Scientist: An arginine stands out on an exposed strand of our target, beside a patch of valines and leucines. The protein is coenzyme PQQ synthesis D from Intrasporangium, or possibly one domain of it.

Target sequence: MSEVVVRAVEAVDELVVDGEGVVLLGDASGGRVVRLSPLGLAVRSLTRDGMPLGALGAHLAAEFGVPEDGDLEGAVRAVVDDLAAQGLVEVEPEGGGA

Starting minibinder, 91 residues: MTLLEQIFNAFAIIEDTFIKKGVELGLVKPSDYDKMILTKDLGRDDYGNPRYKVKVTLEGVSLEKVFSKFSKEELKKFGEEFLEEYRKEKQ

A model of the two together, with the target as the first chain:
Amino acid sequence: MSEVVVRAVEAVDELVVDGEGVVLLGDASGGRVVRLSPLGLAVRSLTRDGMPLGALGAHLAAEFGVPEDGDLEGAVRAVVDDLAAQGLVEVEPEGGGA
Amino acid sequence: MTLLEQIFNAFAIIEDTFIKKGVELGLVKPSDYDKMILTKDLGRDDYGNPRYKVKVTLEGVSLEKVFSKFSKEELKKFGEEFLEEYRKEKQ
């Protein structure tokens, strides 16, 4: 069973204010600006060089706490899936081919 | 004020409106603010005018709107519109 790796997508530009921000993806003529909550910003920062999903969850729990229902893995996966759908991170299978 | 600062402030108005009213109605928690994703597409229409297309997403629910301009009143209205869409999808 392989564990997926989460990796932040490189931004053209970024503005961070008090732990929140916006990022510019793509080029200026066809790009888009995406808002990052503190949670989204933390995920992108932690995954700049790639991070396994489990390790990411541990870091997020340390900073933001465990969800009330106790389903950390589910909450982390939901956040990652939302960010991936917006093009902010990529999800890679662990142990990709050589 | 830079373009990114203007967009940041616009997003904040949408989010604040949605969360404040959503919490008052018992539809969201204050912590849902941290899960919101907002985007604005850059570009221009066929006549060279700036395109103000904004999309908001929370927990798989999304809404898009094209603005003629970024006014506080229109941004607040969009936050309220998203709250109605969110309520519909979560019922």
């Amino acid at each position: 069973m392989s564990e997926v790796v989460v990796r932040a997508v490189e931004a053209v530009d970024e503005l961070v204010v008090d732990g929140e921000g916006v990022v510019l993806l793509g080029d200026a003529s066809g790009g888009r600006v995406v808002r990052l909550s503190p949670l989204g910003l933390a995920v992108r920062s932690l995954t700049r060089d790639g991070m396994p999903l489990g390790a990411l969850g541990a870091h997020l729990a340390a900073e933001f706490g465990v969800p009330e229902d106790g389903d950390l893995e589910g909450a982390v996966r939901a956040v990652v899936d939302d960010l991936a759908a917006q093009g902010l991170v990529e999800v890679e299978p662990e142990g990709g081919g050589a | 004020m830079t373009l990114l600062e203007q967009i940041f402030n616009a997003f904040a108005i949408i989010e604040d409106t949605f969360i404040k009213k959503g919490v008052e109605l018992g539809l969201v928690k204050p912590s849902d603010y941290d899960k919101m994703i907002l985007t604005k597409d850059l570009g221009r229409d066929d006549y060279g005018n700036p395109r103000y297309k904004v999309k908001v997403t929370l927990e798989g629910v999304s809404l898009e709107k094209v603005f003629s301009k970024f006014s506080k009143e229109e941004l607040k209205k969009f936050g309220e519109e998203f709250l109605e869409e969110y309520r519909k999808e979560k019922q």

How do they meet?

Colleague: That arginine is the target's R35. The binder's first helix lays L4, I7, F8 and F11 across the patch around the target's L15, V22 and V33, while binder E15 forms a salt bridge with R35. Binder L38, K40 and L42 pair through their backbones with the target's R35, V33 and G31. All structures and binding effects here come from prediction, with no laboratory measurement behind them.

Scientist: Does the M1S, S71E variant bind less well than the starting design?

Colleague: No, it is predicted to bind better, and it becomes the current lead. Both positions lie in binder loops, and neither touches the target steadily before or after, so the contacts don't explain the gain.

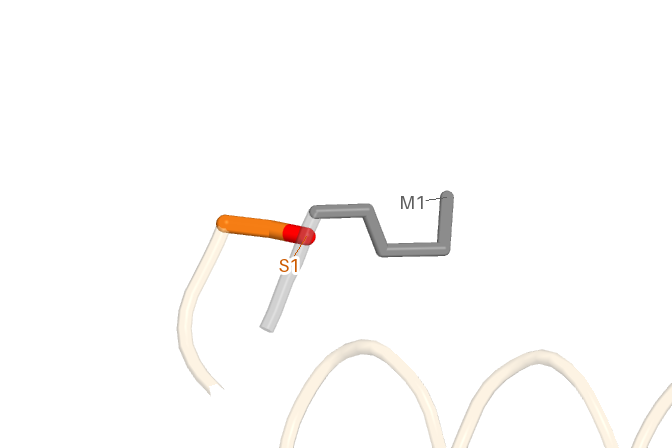
M1S has no target residue near enough to draw; close-ups show old side chains in gray, new ones in orange and target residues in blue. In every panel, a dashed line is a polar contact in that particular model; the discussion ignores those that don't recur across predictions.

Scientist: Characterise the effect of E15V with D34F.

Colleague: Very unfavourable: predicted binding suffers badly, and both mutations are dropped. In the current lead, E15 on the first helix pairs with the target's R35, while D34 on the second helix only grazes R35, S37 and P38. The variant has no reliable placement, so I can't describe its contacts. Losing a polar partner for the arginine could matter, as could the bulky new ring.

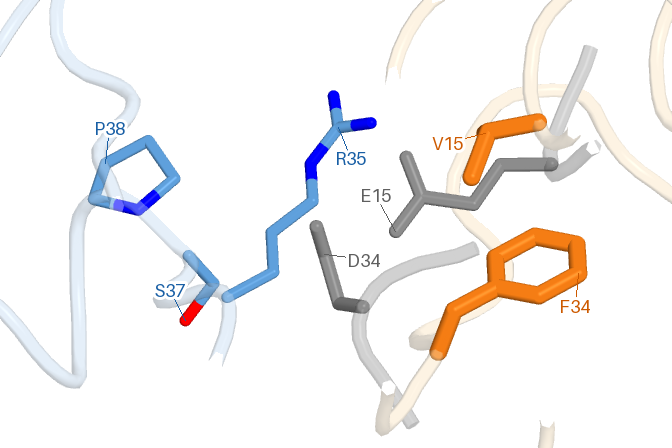
E15V and D34F are shown with the target's R35, S37 and P38.

Scientist: I'm thinking about D34N with K40A. Worth it?

Colleague: Probably, yes. A large gain in binding is predicted, and this becomes the current lead. Where the aspartate made only glancing contact, N34 makes a hydrogen bond involving backbone with the target's S37 and rests against its L39. A40 keeps the lysine's backbone bond to target V33. A neutral amide may settle more easily here, and removing the lysine may ease repulsion from the target's arginines, but I can't divide the credit.

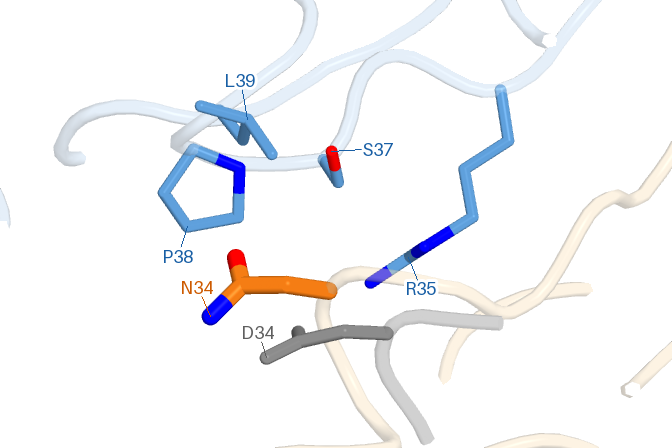
D34N is shown with the target's R35, S37, P38 and L39.

Scientist: Evaluate the effect of S1R with M36Q on affinity.

Colleague: Predicted affinity decreases, so neither is kept. Position 1 still has no steady contact. M36, in the loop before the binder's pairing strand, has a backbone hydrogen bond with the target's R35, whereas Q36 hardly reaches it. That loss may contribute, though S1R could too.

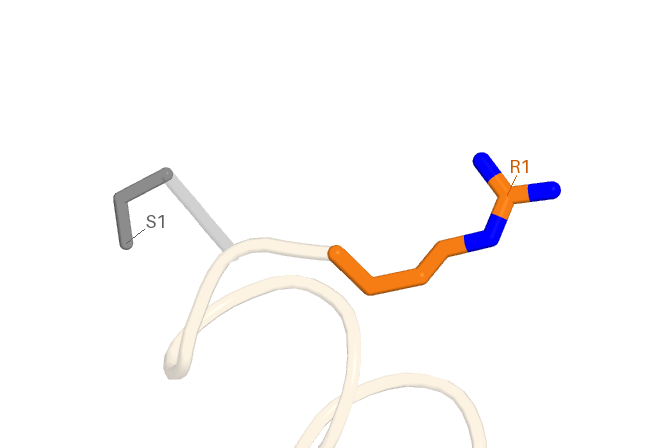
S1R is shown with the old binder laid onto the new pose and no target residue near enough to draw.

Scientist: Assess whether F8A with L42Q damages binding.

Colleague: It does; predicted binding suffers, and the current lead stands. F8 spreads over the target's L15, V17, E20, G21 and V22, while alanine reaches only V22. Q42 keeps the backbone bond to target G31 but loses leucine's packing on G31 and V33. Binder F11 picks up V33, and binder D41 gains a salt bridge with target R32, but these apparently don't make up for the lost nonpolar cover.

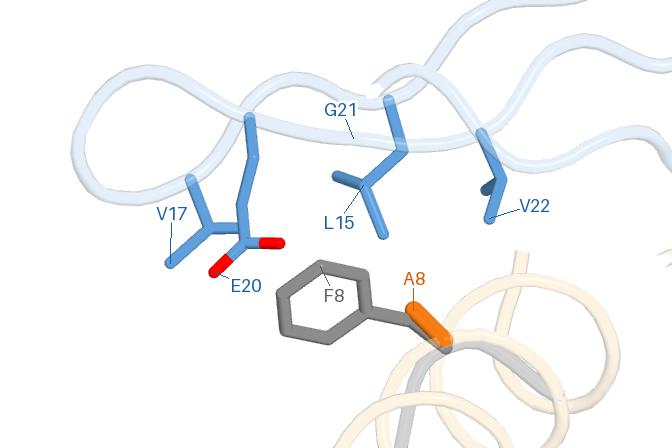
F8A is shown with the target's L15, V17, E20, G21 and V22.

Scientist: Does the F8D, E15D variant bind less well than the current lead?

Colleague: Yes, less well in the prediction, so both are discarded. D8 retains only L15 and V22 of the ring's target partners, and it puts a charge on a largely oily surface, which is usually costly. The shorter D15 keeps the salt bridge with target R35 but no longer packs against it. Either change could be responsible.

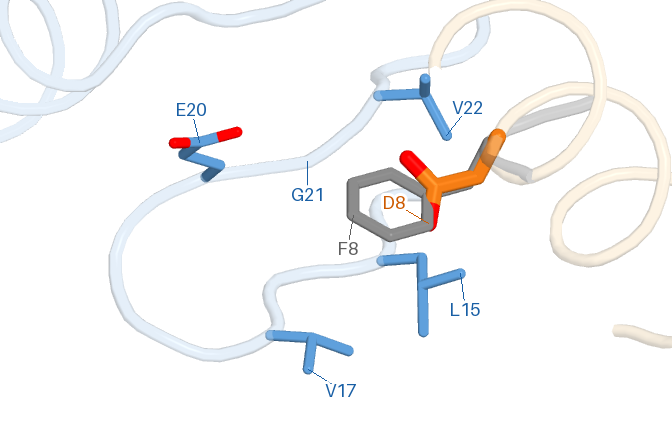
F8D is shown with the target's L15, V17, E20, G21 and V22.

Scientist: Characterise the effect of F8H alone.

Colleague: Neutral: predicted binding is essentially unaltered, and the current lead keeps F8. Histidine still covers the target's L15, V17, G21 and V22, giving up E20. Binder E15 also no longer sits close to that like-charged E20. I infer that a flat ring can do this job even when it is fairly polar.

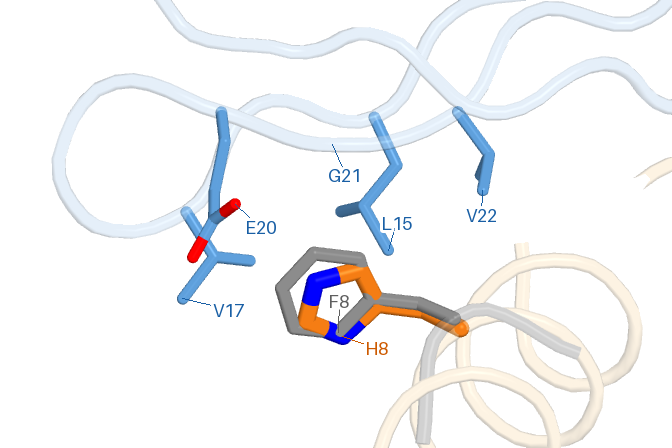
F8H is shown with the target's L15, V17, E20, G21 and V22.

Scientist: I'm thinking about E15Q. Worth it?

Colleague: Probably, yes. A gain in binding is predicted, and it becomes the current lead. Glutamate forms a salt bridge with the target's R35 but lies near the target's negative E20. Glutamine keeps the reach, packing against R35 and hydrogen bonding to it, and plausibly helps by removing that repulsion. Nearby, binder N34 gains a hydrogen bond to R35 and contact with target P38, while binder Y33 loses its hydrogen bond and packing with E20.

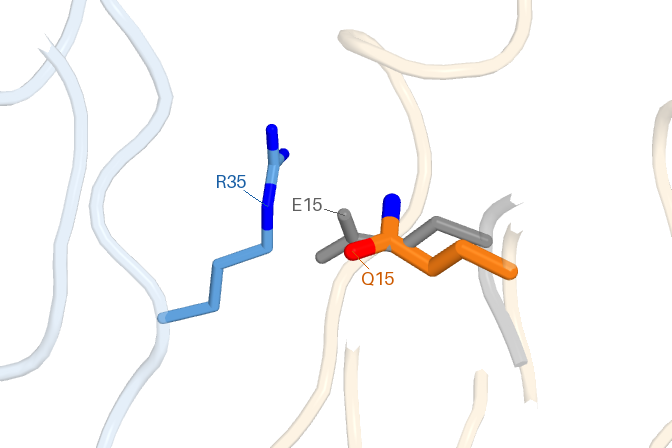
E15Q is shown with the target's R35.

Scientist: Evaluate the effect of A40S on affinity.

Colleague: There is no discernible effect on predicted affinity, so A40 stays. Both residues make the same backbone bond with the target's V33. Strand pairing uses main-chain atoms, which probably explains why either small side chain serves.

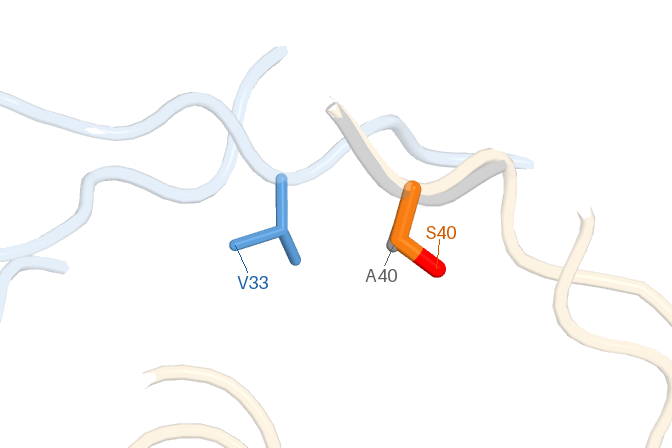
A40S is shown with the target's V33.

Scientist: Assess whether E5D damages binding.

Colleague: It doesn't; predicted binding is stable, and the current lead is unchanged. E5, early in the first helix, leans on the target's L15, which the shorter aspartate only brushes. Binder T39 gains contact with target R32. The packing at position 5 seems to contribute little.

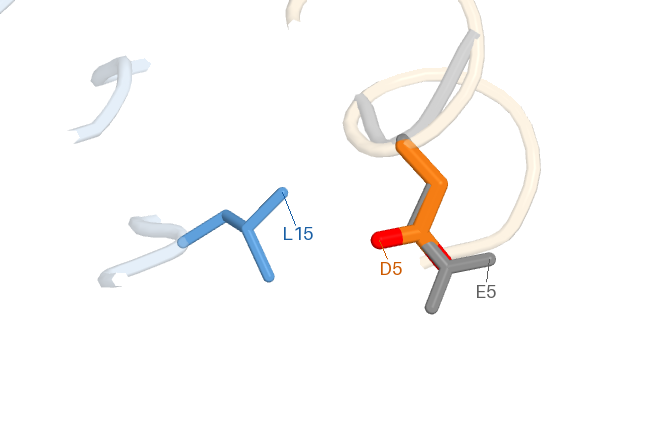
E5D is shown with the target's L15.

Scientist: Does the F11D variant bind less well than the current lead?

Colleague: Yes, far less well by prediction, and it is dropped. F11 lies against the target's V22 and R35. Aspartate gains a salt bridge with R35 but leaves V22. Binder F8 also loses target L15, and binder Q15 and Y33 stop packing on R35, although new contacts appear with the target's P38, S37 and D82. The ring seems to support the surrounding interface in a way that a charge pair cannot.

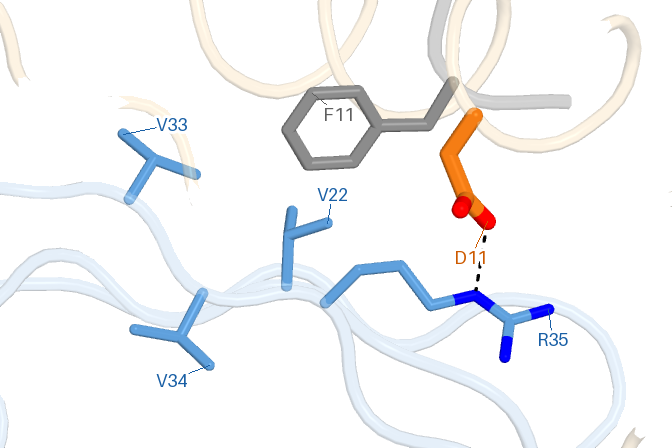
F11D is shown with the target's V22, V33, V34 and R35.

Scientist: Characterise the effect of N34I.

Colleague: Unfavourable: predicted binding suffers, so N34 stays. Asparagine hydrogen bonds to the target's R35 and sits against S37 and P38. Isoleucine trades those for contact with target L39, while binder Y33 picks up P38. This spot appears to favor a small polar group over extra hydrophobic bulk.

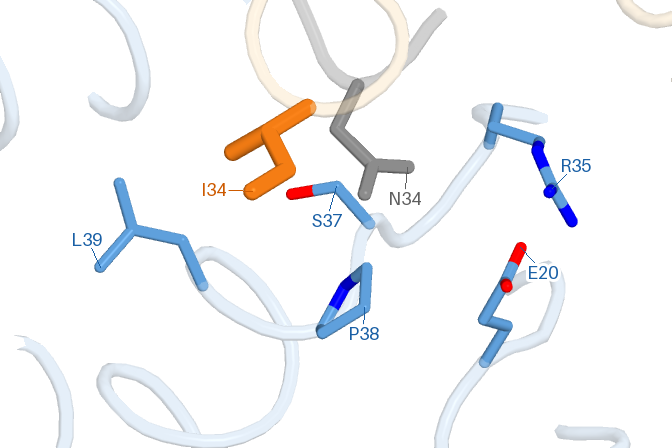
N34I is shown with the target's E20, R35, S37, P38 and L39.

Scientist: I'm thinking about Y33F with A40S. Worth it?

Colleague: Probably not; binding is predicted to fall, and neither is kept. S40 preserves the backbone bond to target V33 and was neutral alone, which points to Y33F. The tyrosine packs on the target's R35. Phenylalanine keeps that, adds target E20 and P38, and makes a backbone hydrogen bond with R35. However, binder N34 loses its bond to R35 and its contact with P38, so the ring may gain at its neighbour's expense.

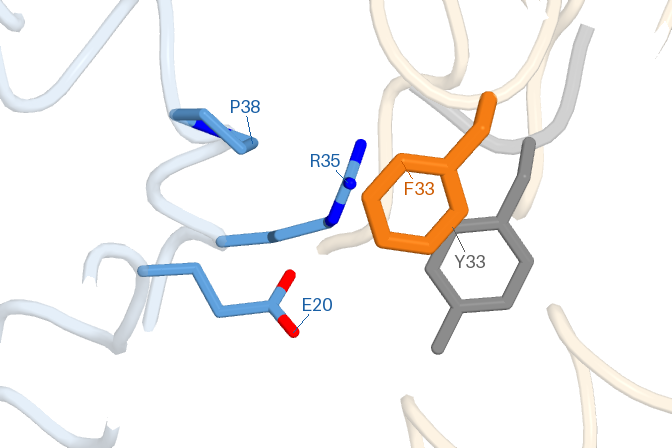
Y33F is shown with the target's E20, R35 and P38.

Scientist: Evaluate the effect of I37L with L38I on affinity.

Colleague: Predicted affinity decreases, and the current lead stands. On the binder's strand, position 37 still touches target Q86, and position 38 keeps its packing and backbone bond with target R35. Binder F11 gains target V33, while binder N34 loses P38. Such similar contacts hardly explain the drop, though moving the side-chain branch points may alter the fit.

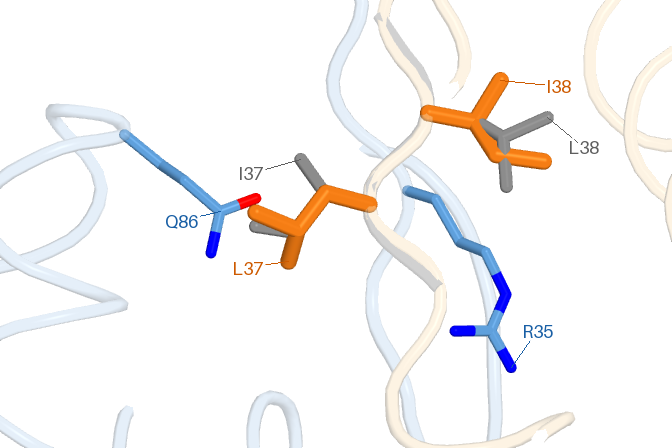
I37L and L38I are shown with the target's R35 and Q86.

Scientist: Assess whether L42V damages binding.

Colleague: It doesn't; predicted binding holds steady, and L42 stays. Valine keeps the backbone bond to the target's G31 but gives up packing on G31 and V33. Binder T39 gains contact with target R32, and binder D41 forms a salt bridge with it. Either those compensate or leucine's packing matters little, which would point toward F8A in the earlier F8A, L42Q design.

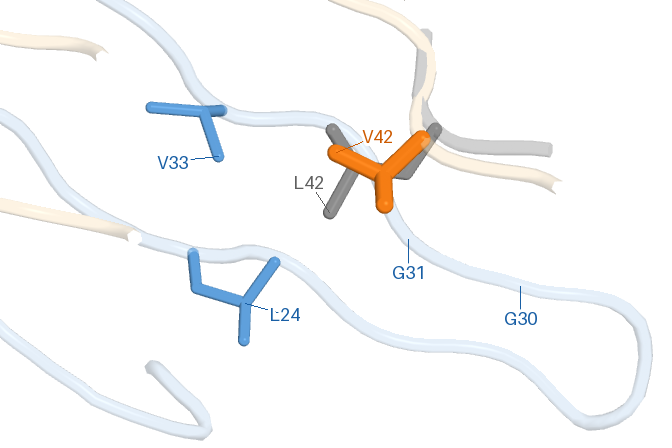
L42V is shown with the target's L24, G30, G31 and V33.

Scientist: Does the E5M, I37Q variant bind less well than the current lead?

Colleague: No, just as well in the prediction, so the current lead is retained. M5 rests on the target's L15 as glutamate does. Q37 keeps isoleucine's contact with target Q86 and adds a hydrogen bond to target D82. An exposed hydrogen bond competes with water, which may be why no net gain appears.

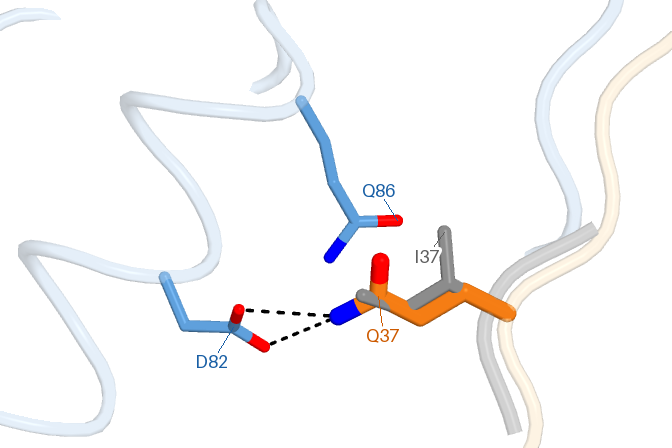
I37Q is shown with the target's D82 and Q86.

Scientist: Characterise the effect of F11Y with A40Q.

Colleague: Very unfavourable: predicted binding falls sharply, and both are dropped. In the current lead, F11 meets the target's V22 and R35, and A40 pairs with its V33. The variant has no dependable modelled arrangement to compare. Tyrosine's hydroxyl might be buried without a partner, or glutamine might crowd the paired strands, but neither mutation is isolated.

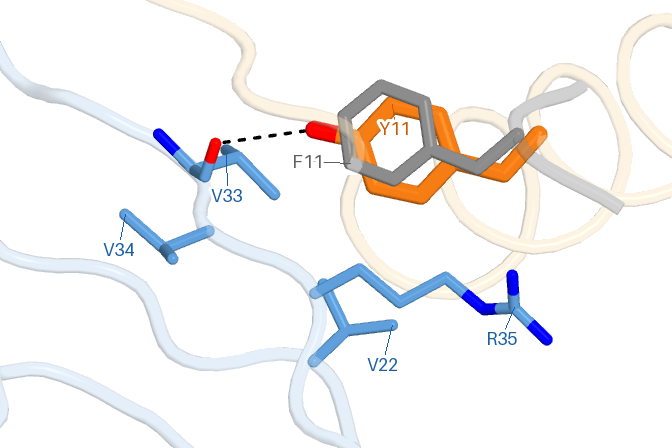
F11Y is shown with the target's V22, V33, V34 and R35.

Scientist: I'm thinking about F8T with A40E. Worth it?

Colleague: Probably not; binding is predicted to fall steeply, so neither is kept. The binder shifts on the target. Of the ring's target partners, T8 keeps only V17, adding a backbone hydrogen bond with R35. E40 loses the pairing with target V33. Binder F11 gains the target's V33 and V34, but binder L4 loses D13 and E14, and binder E5 loses L15. Disturbing both the helix and the strand may let the binder slip.

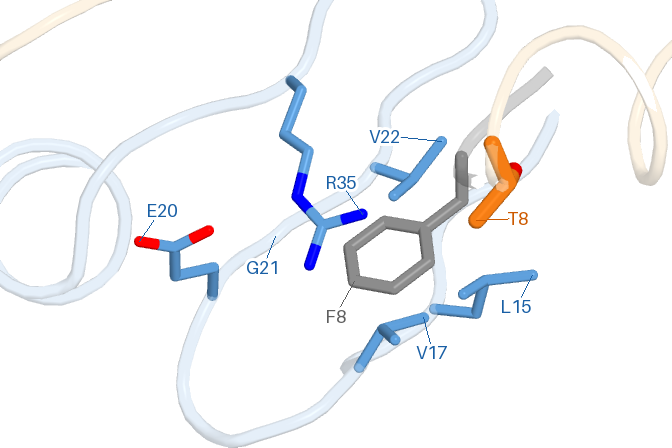
F8T is shown with the target's L15, V17, E20, G21, V22 and R35.

Scientist: Which design comes out best overall?

Colleague: The one carrying M1S, E15Q, D34N, K40A and S71E. It is predicted to bind far better than the start, with a confidently modelled interface.

Final sequence: STLLEQIFNAFAIIQDTFIKKGVELGLVKPSDYNKMILTADLGRDDYGNPRYKVKVTLEGVSLEKVFSKFEKEELKKFGEEFLEEYRKEKQ

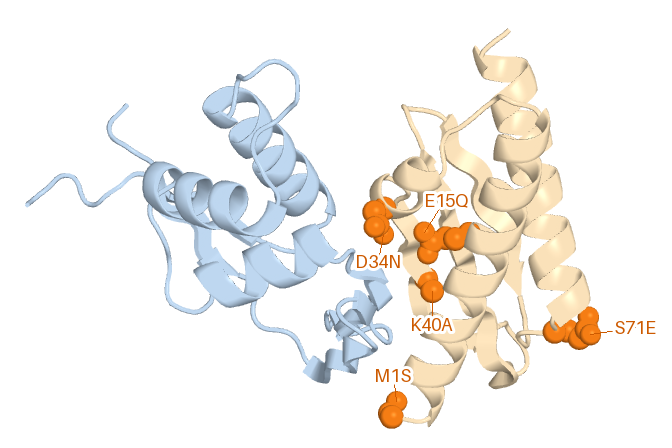
The final complex shows the target in pale blue and the binder in pale orange, with side chains that differ from the start as orange spheres.

Scientist: So what does this target want from a binder?

Colleague: The predictions favor a helix covering the patch around the target's L15, V22 and V33, with phenylalanine at binder position 11 and a ring, phenylalanine or histidine, at 8. Binder L4 and I7 complete that face, though neither is varied here. Around the target's R35, they favor neutral polar partners, Q15 and N34, with Y33 alongside. The binder's strand should keep its backbone pairing at 38, 40 and 42, with leucine at 38 and alanine or serine at 40. Position 5 is tolerant, 37 accepts glutamine alongside E5M, and 42 accepts valine.

They disfavor replacing F11 with aspartate, even for a salt bridge, putting isoleucine at 34, or leaving a negative charge at 15 near the target's E20. Small side chains at 8 and long ones at 40 also look risky, though that evidence comes only from paired mutations.